# Minibinder substitutions against SecB

The target is the preprotein translocase subunit SecB from Euryarchaeota.

Target sequence: MIKNFDIKSVEARKFVNEYSLPNMRISNKSMITNITKSNEDIKVEFVFTVEYNPNLANIKIEGSLIYSGEDSDIILESWKEKKNEKRMQKIQMPIVQKCLIESVILAKEINIIPPVPLPTMQEKKKDYGAMFG

Starting binder: SNASLQFNMDTYISDEEEDLEEIIEEIKEEYELLSVEDVEIDGYPAKKYTFEDEDGNILIAIAFEMGGRYYLIIMDYKWEN

Structure prediction before any mutation:
């Protein structure tokens, strides 16, 4: 269970006022940067970035959350050992979903195209993990 | 790469379909193509490519045309070492 989803900082910058949409690459990246023990739960720190290439704009969201679940120790151990653990998707996918929504809002504020091209990808409940399988 | 778990989603946009086809061919040089499916996303006909590298990591590519432009969305989800 995700608790206390806390966005610590948000940056959105447009470097050019006009750009050609053809020949553009939009890179969305979600990184878990740290996981630590927090009582019986785990605290997860993350960074989410959107880059409009080449050097047209960027968005950066930094934050943390608390994950509470019976598998918290398994997740923490896999993080410490840097091992492939599918349970980590329970943390990573909610980060992606929430940060993409926030990025759509931020993109509108600075008048750049949405960081995802399809309407349903801009929706609150899109499950990006399901697209892998 | 950092020792973290990353989700990546890159969207390439071009007015020439050949540009995106070249990216697909570059992916084929490094990944095994498992399947190509004709799908529909938000009412747009699309092609969904599923690739696998030597380590079993999956890469999904989705190609479609919208508003006279060509889109390729590439997603992966893997441990970085």
């Amino acid at each position: 269970m995700i608790k206390n989803f806390d966005i610590k900082s948000v940056e959105a910058r447009k470097f050019v006022n006009e750009y050609s949409l053809p020949n553009m690459r939009i890179s969305n990246k979600s990184m878990i940067t740290n996981i630590t023990k927090s009582n019986e739960d785990i605290k997860v720190e993350f960074v989410f970035t959107v880059e409009y290439n080449p050097n047209l704009a960027n968005i950066k969201i930094e934050g943390s959350l608390i994950y509470s679940g019976e598998d918290s120790d398994i997740i923490l151990e896999s993080w410490k050992e840097k091992k492939n653990e599918k349970r980590m998707q329970k943390i990573q996918m909610p980060i992606v979903q929430k940060c993409l929504i926030e990025s759509v809002i931020l993109a509108k504020e600075i008048n750049i195209i949405p960081p995802v091209p399809l309407p349903t990808m801009q929706e609150k409940k899109k499950d990006y993990g399901a697209m892998f399988g | 790469s950092n020792a973290s778990l990353q989700f990546n989603m890159d969207t390439y946009i071009s007015d020439e379909e050949e540009d995106l086809e070249e990216i697909i061919e570059e992916i084929k040089e490094e990944y095994e193509l498992l399947s190509v499916e004709d799908v529909e996303i938000d009412g747009y006909p699309a092609k969904k490519y599923t690739f696998e590298d030597e380590d079993g990591n999956i890469l999904i590519a989705i190609a479609f045309e919208m508003g006279g432009r060509y889109y390729l969305i590439i997603m992966d989800y893997k441990w970085e070492n």

Every structure and effect described here comes from computational prediction, and none has been measured.

## Round 1: phenylalanine 7 to tyrosine, phenylalanine 64 to methionine

Predicted binding is much weaker than for the starting binder, which remains the incumbent. On the binder's first strand, Phe7 lies against SecB Gln92, Met93, Val96 and Phe132. Tyrosine loses Gln92 and Met93, perhaps because its hydroxyl suits this largely nonpolar site poorly. Binder Met64 also gives up SecB Leu118, so either substitution could be responsible.

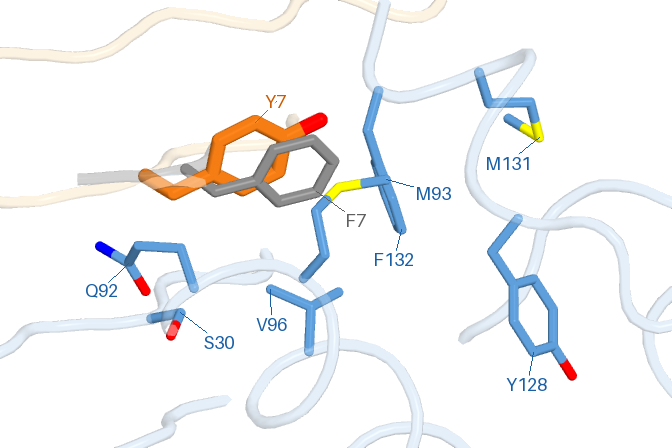
Phenylalanine 7 to tyrosine near SecB Gln92, Met93, Val96 and Phe132, with the old side chain gray, the new one orange and target residues blue. Only one of the repeated predictions is pictured each time, with dashes for its possible hydrogen bonds; the description keeps to bonds found in a majority of the models.

## Round 2: aspartate 10 to serine, tyrosine 12 to arginine, arginine 69 to histidine

The predicted effect is negative, and the incumbent stays. Binder Asp10 forms a salt bridge with SecB Arg25 and a hydrogen bond with Ser27; serine makes neither. The binder's Arg12 and His69 keep their predecessors' partners, although placing Arg12 beside the target's Arg25 may add charge repulsion.

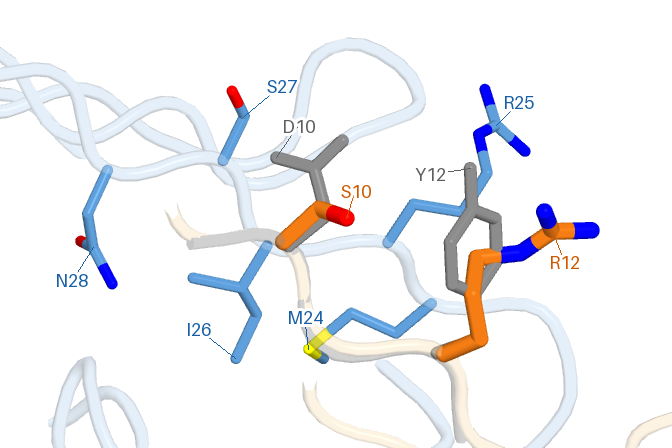
Aspartate 10 to serine and tyrosine 12 to arginine, beside SecB Arg25 and Ser27.

## Round 3: serine 14 to tryptophan, isoleucine 60 to valine

Predicted binding is stronger, and this design becomes the incumbent. At the end of the binder's first strand, Trp14 rests against SecB Asn23, which serine only grazed. Binder Val60 meets SecB Phe132 just as isoleucine did. These small differences do not clearly explain the gain.

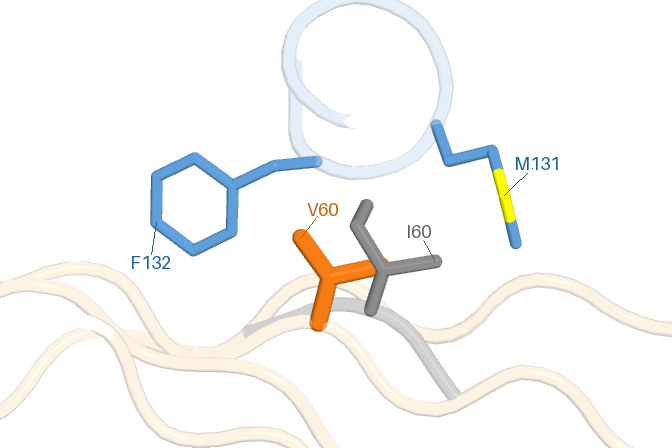
Isoleucine 60 to valine, near SecB Met131 and Phe132.

## Round 4: tyrosine 77 to glutamine, tryptophan 79 to tyrosine

This pair is predicted to be advantageous and is carried forward. On the binder's last strand, Gln77 trades tyrosine's packing against SecB Gln89 and Gln92 for hydrogen bonds to Asn84 and Gln92, while keeping Phe132. Binder Tyr79 extends the old ring's contact with SecB Trp79 and Lys82 to Lys83 and Asn84, and hydrogen-bonds to the Lys83 backbone. Together they seem a better match for this polar patch.

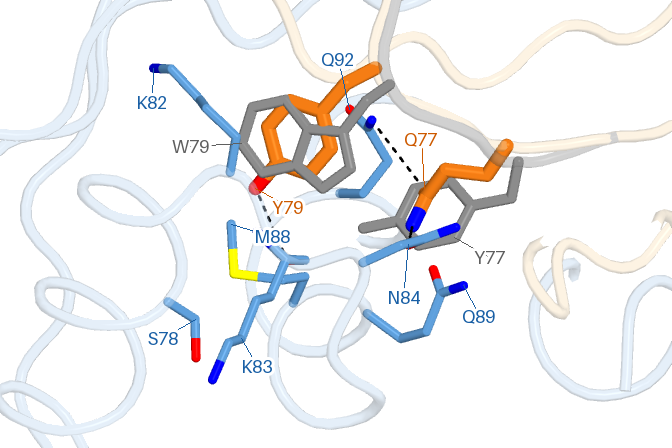
Tyrosine 77 to glutamine and tryptophan 79 to tyrosine, near SecB Lys82, Lys83, Asn84 and Gln92.

## Round 5: alanine 3 to glutamine, tyrosine 44 to leucine, tyrosine 71 to tryptophan

The set is predicted to be tolerated but does not displace the incumbent. Binder Gln3, in the N-terminal loop, gains a hydrogen bond to the backbone of SecB Trp79, while binder Leu44 largely withdraws from SecB Leu118. Binder Trp71 still covers SecB Pro117. Gains and losses may cancel.

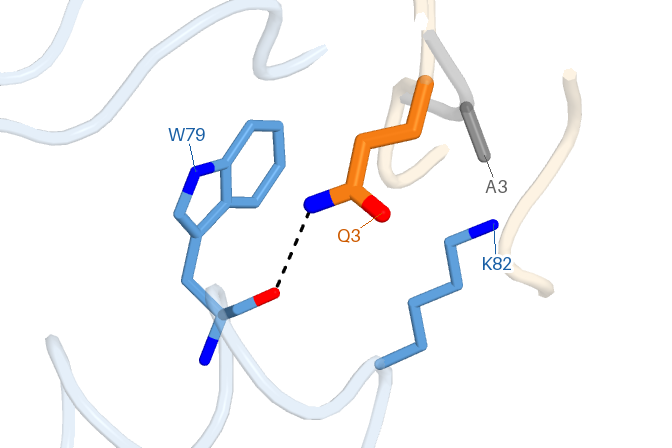
Alanine 3 to glutamine, beside SecB Trp79 and Lys82.

## Round 6: aspartate 10 to tryptophan, phenylalanine 64 to tyrosine, tyrosine 79 to serine

The predicted effect is strongly negative, so none is kept. Binder Trp10 touches SecB Arg25 and Ser27 without aspartate's salt bridge or hydrogen bond. The binder's Tyr64 leaves SecB Leu118, and its Ser79 appears too short to reach the target's Lys82–Asn84 loop. These simultaneous losses cannot be weighed separately.

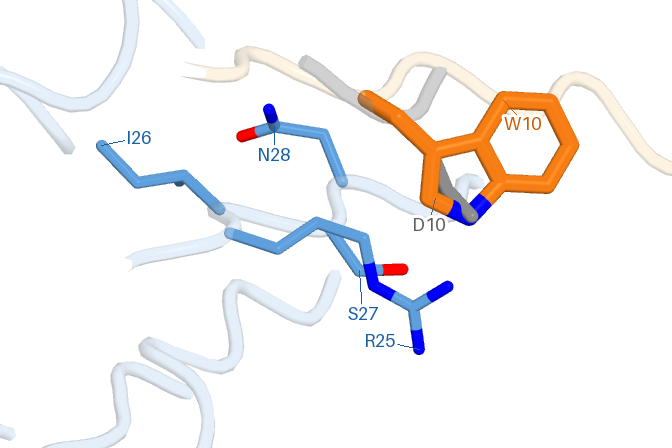
Aspartate 10 to tryptophan, beside SecB Arg25 and Ser27.

## Round 7: phenylalanine 7 to histidine, methionine 9 to phenylalanine, tyrosine 79 to proline

Predicted binding is far weaker, and the incumbent stands. The binder shifts on the target. Its smaller, more polar His7 loses SecB Phe132, and its Phe9 gains Val96 but misses Met121 and Tyr128, which the flexible methionine reached. Binder Pro79 has no lasting contact with the target.

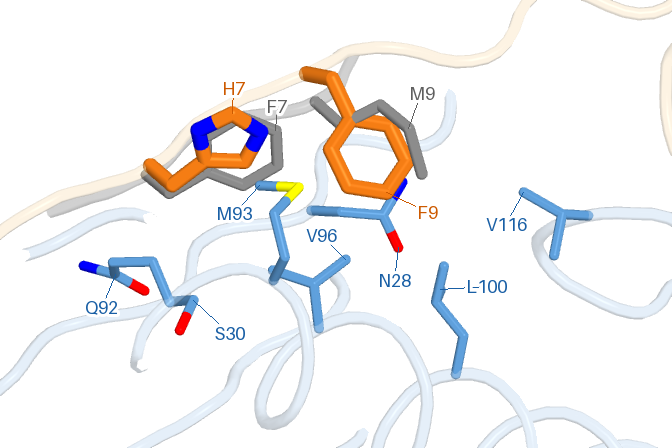
Phenylalanine 7 to histidine and methionine 9 to phenylalanine, near SecB Met93, Val96 and Leu100.

## Round 8: leucine 5 to aspartate, isoleucine 13 to lysine

These substitutions are predicted to be severely damaging and are dropped. No reliable binding arrangement emerges, so the new contacts are unknown. In the incumbent, both positions pair with SecB's strand through their backbones, and Leu5 nestles against the target's Ile32 and Met88. Burying a charge there would plausibly be costly, though binder Lys13 may contribute too.

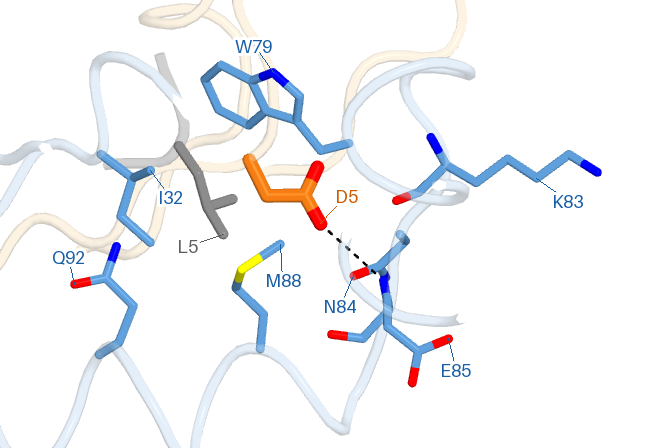
Leucine 5 to aspartate, with SecB Ile32, Met88 and Gln92.

## Round 9: aspartate 10 to tyrosine, valine 60 to leucine

The predicted effect is negative, leaving the incumbent in place. Binder Tyr10 touches SecB Ser27 but, like serine and tryptophan before it, forfeits the salt bridge to Arg25. That recurring loss suggests the charge matters. Binder Leu60 also moves from SecB Phe132 to Met131.

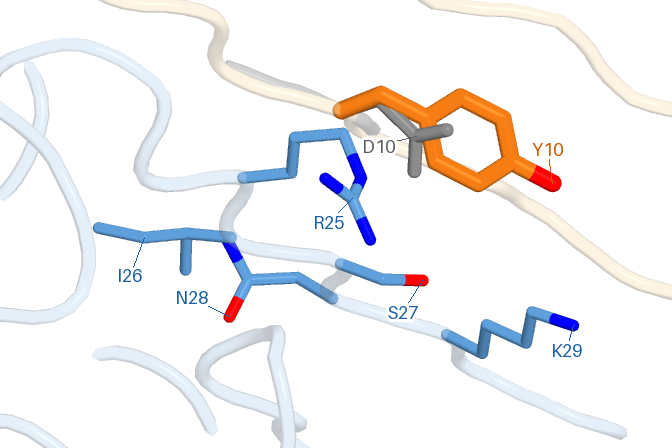
Aspartate 10 to tyrosine, near SecB Arg25 and Ser27.

## Round 10: serine 4 to threonine, threonine 11 to isoleucine, leucine 20 to isoleucine

Predicted binding is stronger, making this the new incumbent. Binder Ile11 preserves backbone pairing with SecB Ile26 and contact with Pro117, and adds Val116. Replacing a hydroxyl with hydrocarbon beside these nonpolar residues is a plausible benefit, though it is not tested alone. Binder Thr4 stays against SecB Thr33, and Ile20, in the binder's helix, is outside the interface.

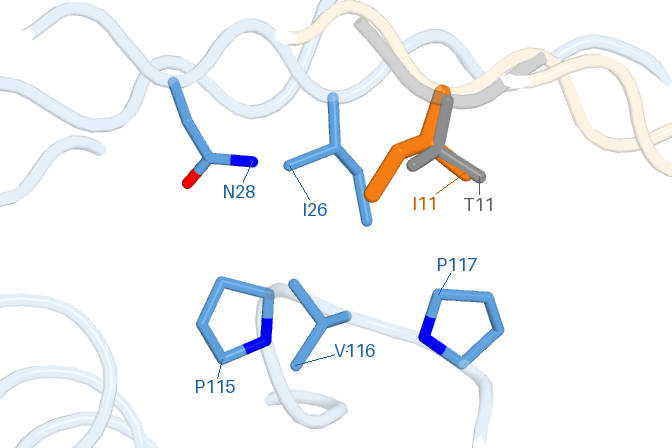
Threonine 11 to isoleucine, near SecB Ile26, Val116 and Pro117.

## Round 11: valine 60 to isoleucine, tyrosine 79 to phenylalanine

The predicted effect is neutral, and the incumbent is retained. Binder Phe79 loses the hydrogen bond to SecB Lys83 but keeps the ring's other contacts, suggesting the ring matters more than the hydroxyl. Restoring binder Ile60 preserves contact with SecB Phe132.

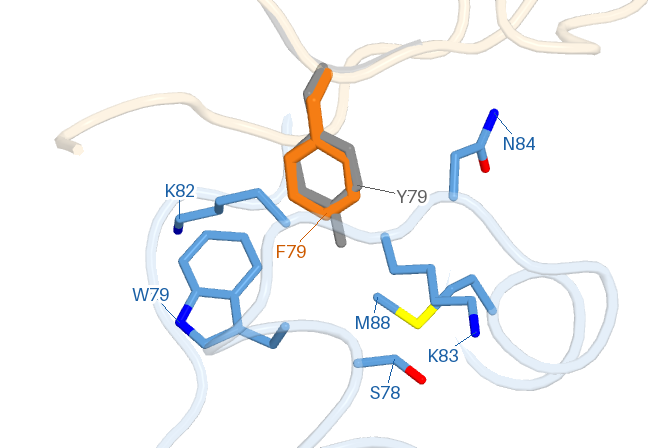
Tyrosine 79 to phenylalanine, beside SecB Trp79, Lys82, Lys83 and Asn84.

## Round 12: isoleucine 11 to valine, glutamine 77 to asparagine

The pair is predicted to be tolerated, without replacing the incumbent. Binder Val11 loses SecB Val116 but holds Pro117. The shorter amide of binder Asn77 still hydrogen-bonds to SecB Gln92, though only its backbone now bonds to Asn84. Both sites seem to accept a smaller side chain of similar chemistry.

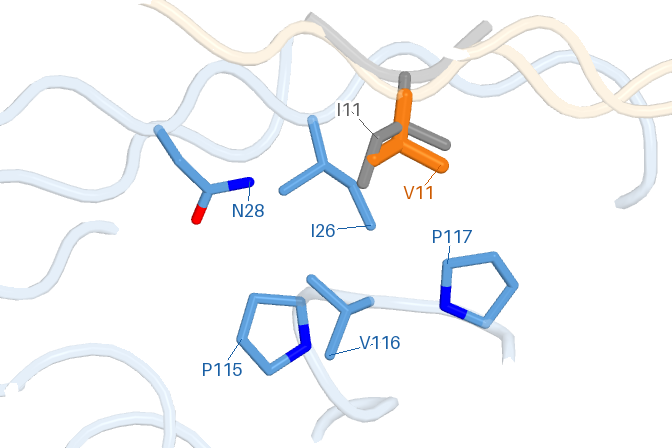
Isoleucine 11 to valine, near SecB Ile26, Val116 and Pro117.

## Round 13: threonine 4 to valine, asparagine 8 to serine

Predicted binding is essentially unchanged, as is the incumbent. Binder Val4 adds SecB Met31 to its contact with Thr33, while binder Ser8 only brushes SecB Lys29. Both point away from the nonpolar site around binder Phe7, which may explain their latitude.

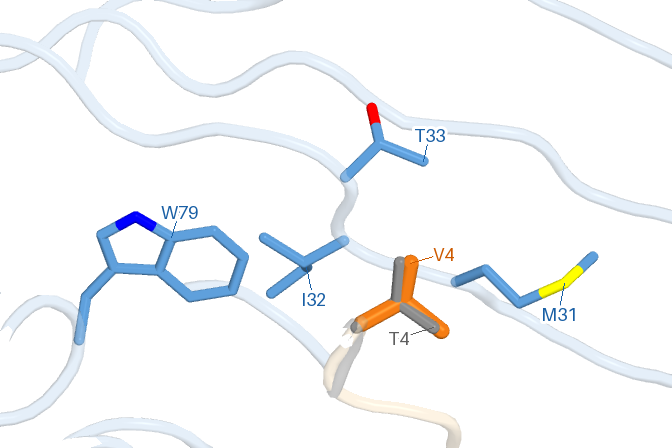
Threonine 4 to valine, beside SecB Met31 and Thr33.

## Round 14: tryptophan 14 to serine, glutamate 80 to valine

The predicted effect is again neutral, and neither is adopted. Binder Trp14 by now only skims SecB Pro22 and Asn23, and serine offers a hydrogen bond to Asn23 instead. Binder position 80 stays clear of the target. The large ring thus appears dispensable in this background.

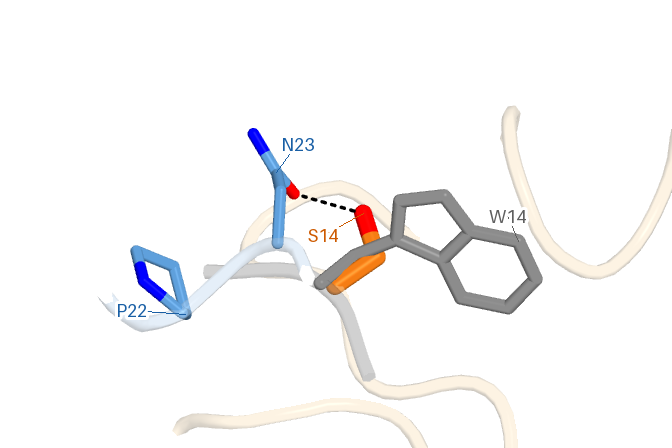
Tryptophan 14 to serine, beside SecB Pro22 and Asn23.

## Round 15: isoleucine 11 to valine, glutamate 30 to aspartate, aspartate 42 to alanine

These substitutions are predicted to be tolerated, and the incumbent carries on. Binder Val11 this time keeps SecB Val116 rather than Pro117. In a binder loop, Ala42 touches SecB Pro119 but surrenders aspartate's hydrogen bonds to Thr120, which therefore look inessential. Binder Asp30 lies away from the interface.

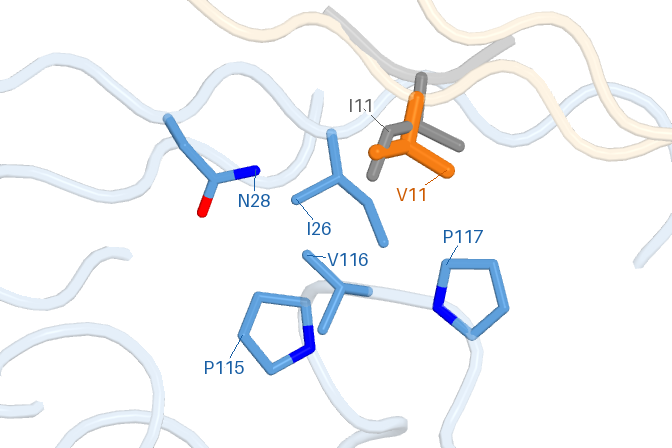
Isoleucine 11 to valine, with SecB Ile26, Val116 and Pro117.

## Round 16: leucine 5 to isoleucine, isoleucine 73 to leucine

Predicted binding is weaker, so the incumbent remains. Binder Ile5 keeps its backbone bonds and SecB Met88, but its side chain exchanges Ile32 for Trp79. Binder Leu73 retains SecB Met121 and loses Met131. Since both swaps are between isomers, shape probably matters at one or both sites.

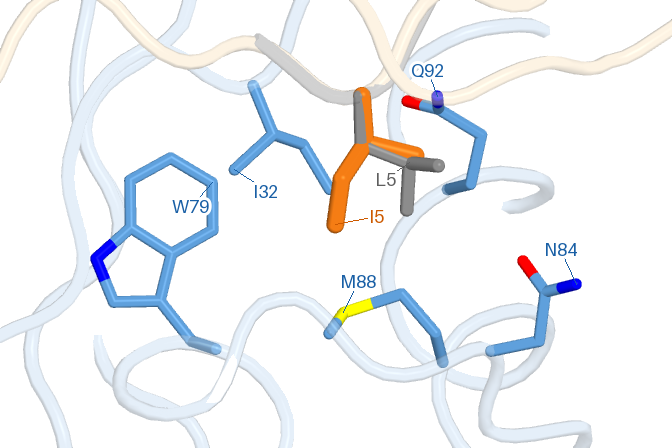
Leucine 5 to isoleucine, among SecB Ile32, Trp79 and Met88.

## Round 17: phenylalanine 7 to tyrosine, aspartate 42 to tyrosine, tyrosine 79 to glutamate

The combination is predicted to be highly damaging and is discarded. Binder Tyr7 loses SecB Gln92 and Phe132, and binder Glu79 hardly engages the target's Lys82 and Lys83 despite their opposite charge. Binder Tyr42 trades SecB Thr120 for Pro117 and Pro119. Earlier rounds make positions 7 and 79 the likelier causes.

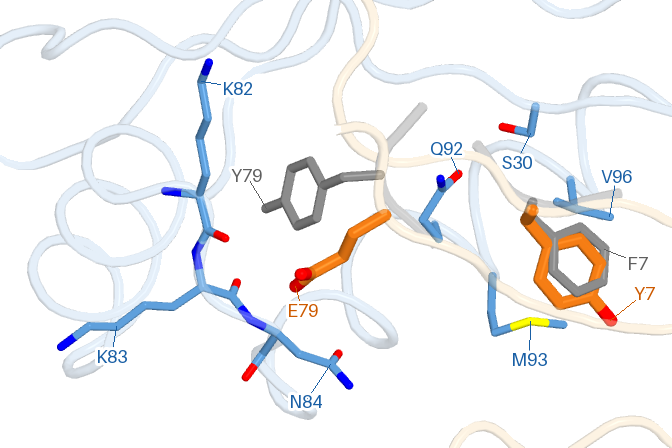
Phenylalanine 7 to tyrosine and tyrosine 79 to glutamate, near SecB Met93, Val96, Lys82 and Lys83.

## The resulting design

The best design is the incumbent from round 10, which carries Thr4, Ile11, Trp14, Ile20, Val60, Gln77 and Tyr79. Its interface is modelled with confidence, and its predicted binding is much stronger than that of the starting binder.

Final binder: SNATLQFNMDIYIWDEEEDIEEIIEEIKEEYELLSVEDVEIDGYPAKKYTFEDEDGNILVAIAFEMGGRYYLIIMDQKYEN

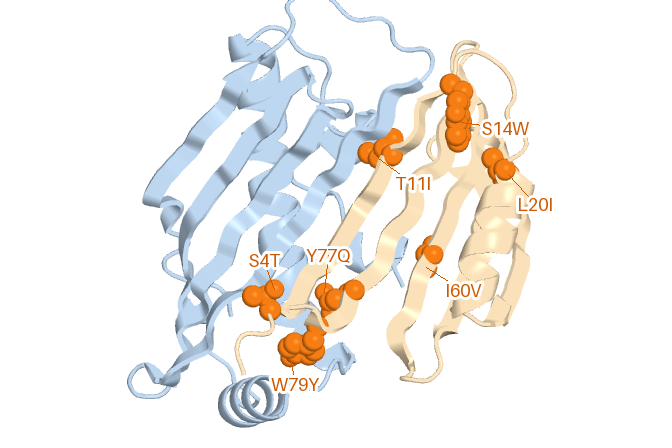
The final complex, with SecB pale blue, the binder pale orange and side chains that differ from the start as orange spheres.

## What SecB wants from a binder

The predictions favor a binder strand, residues 5 to 13, paired with SecB's strand from Met24 to Ile32. Its nonpolar face does best with Leu5, Phe7, Met9 and isoleucine or valine at 11, while Asp10 on the other face meets the target's Arg25. Elsewhere in the binder, they favor an amide at 77 for SecB Gln92, an aromatic ring at 79 for the Lys82–Asn84 loop, Phe64 for Leu118, Ile73 for Met121 and Met131, and valine or isoleucine at 60 for Phe132. Binder positions 4, 8 and 14 appear more forgiving.

They disfavor more polar rings at binder position 7, charges at 5 or 13, replacing Asp10 or Phe64, and losing the ring at 79. Every round combines substitutions, so each single-position preference remains an inference.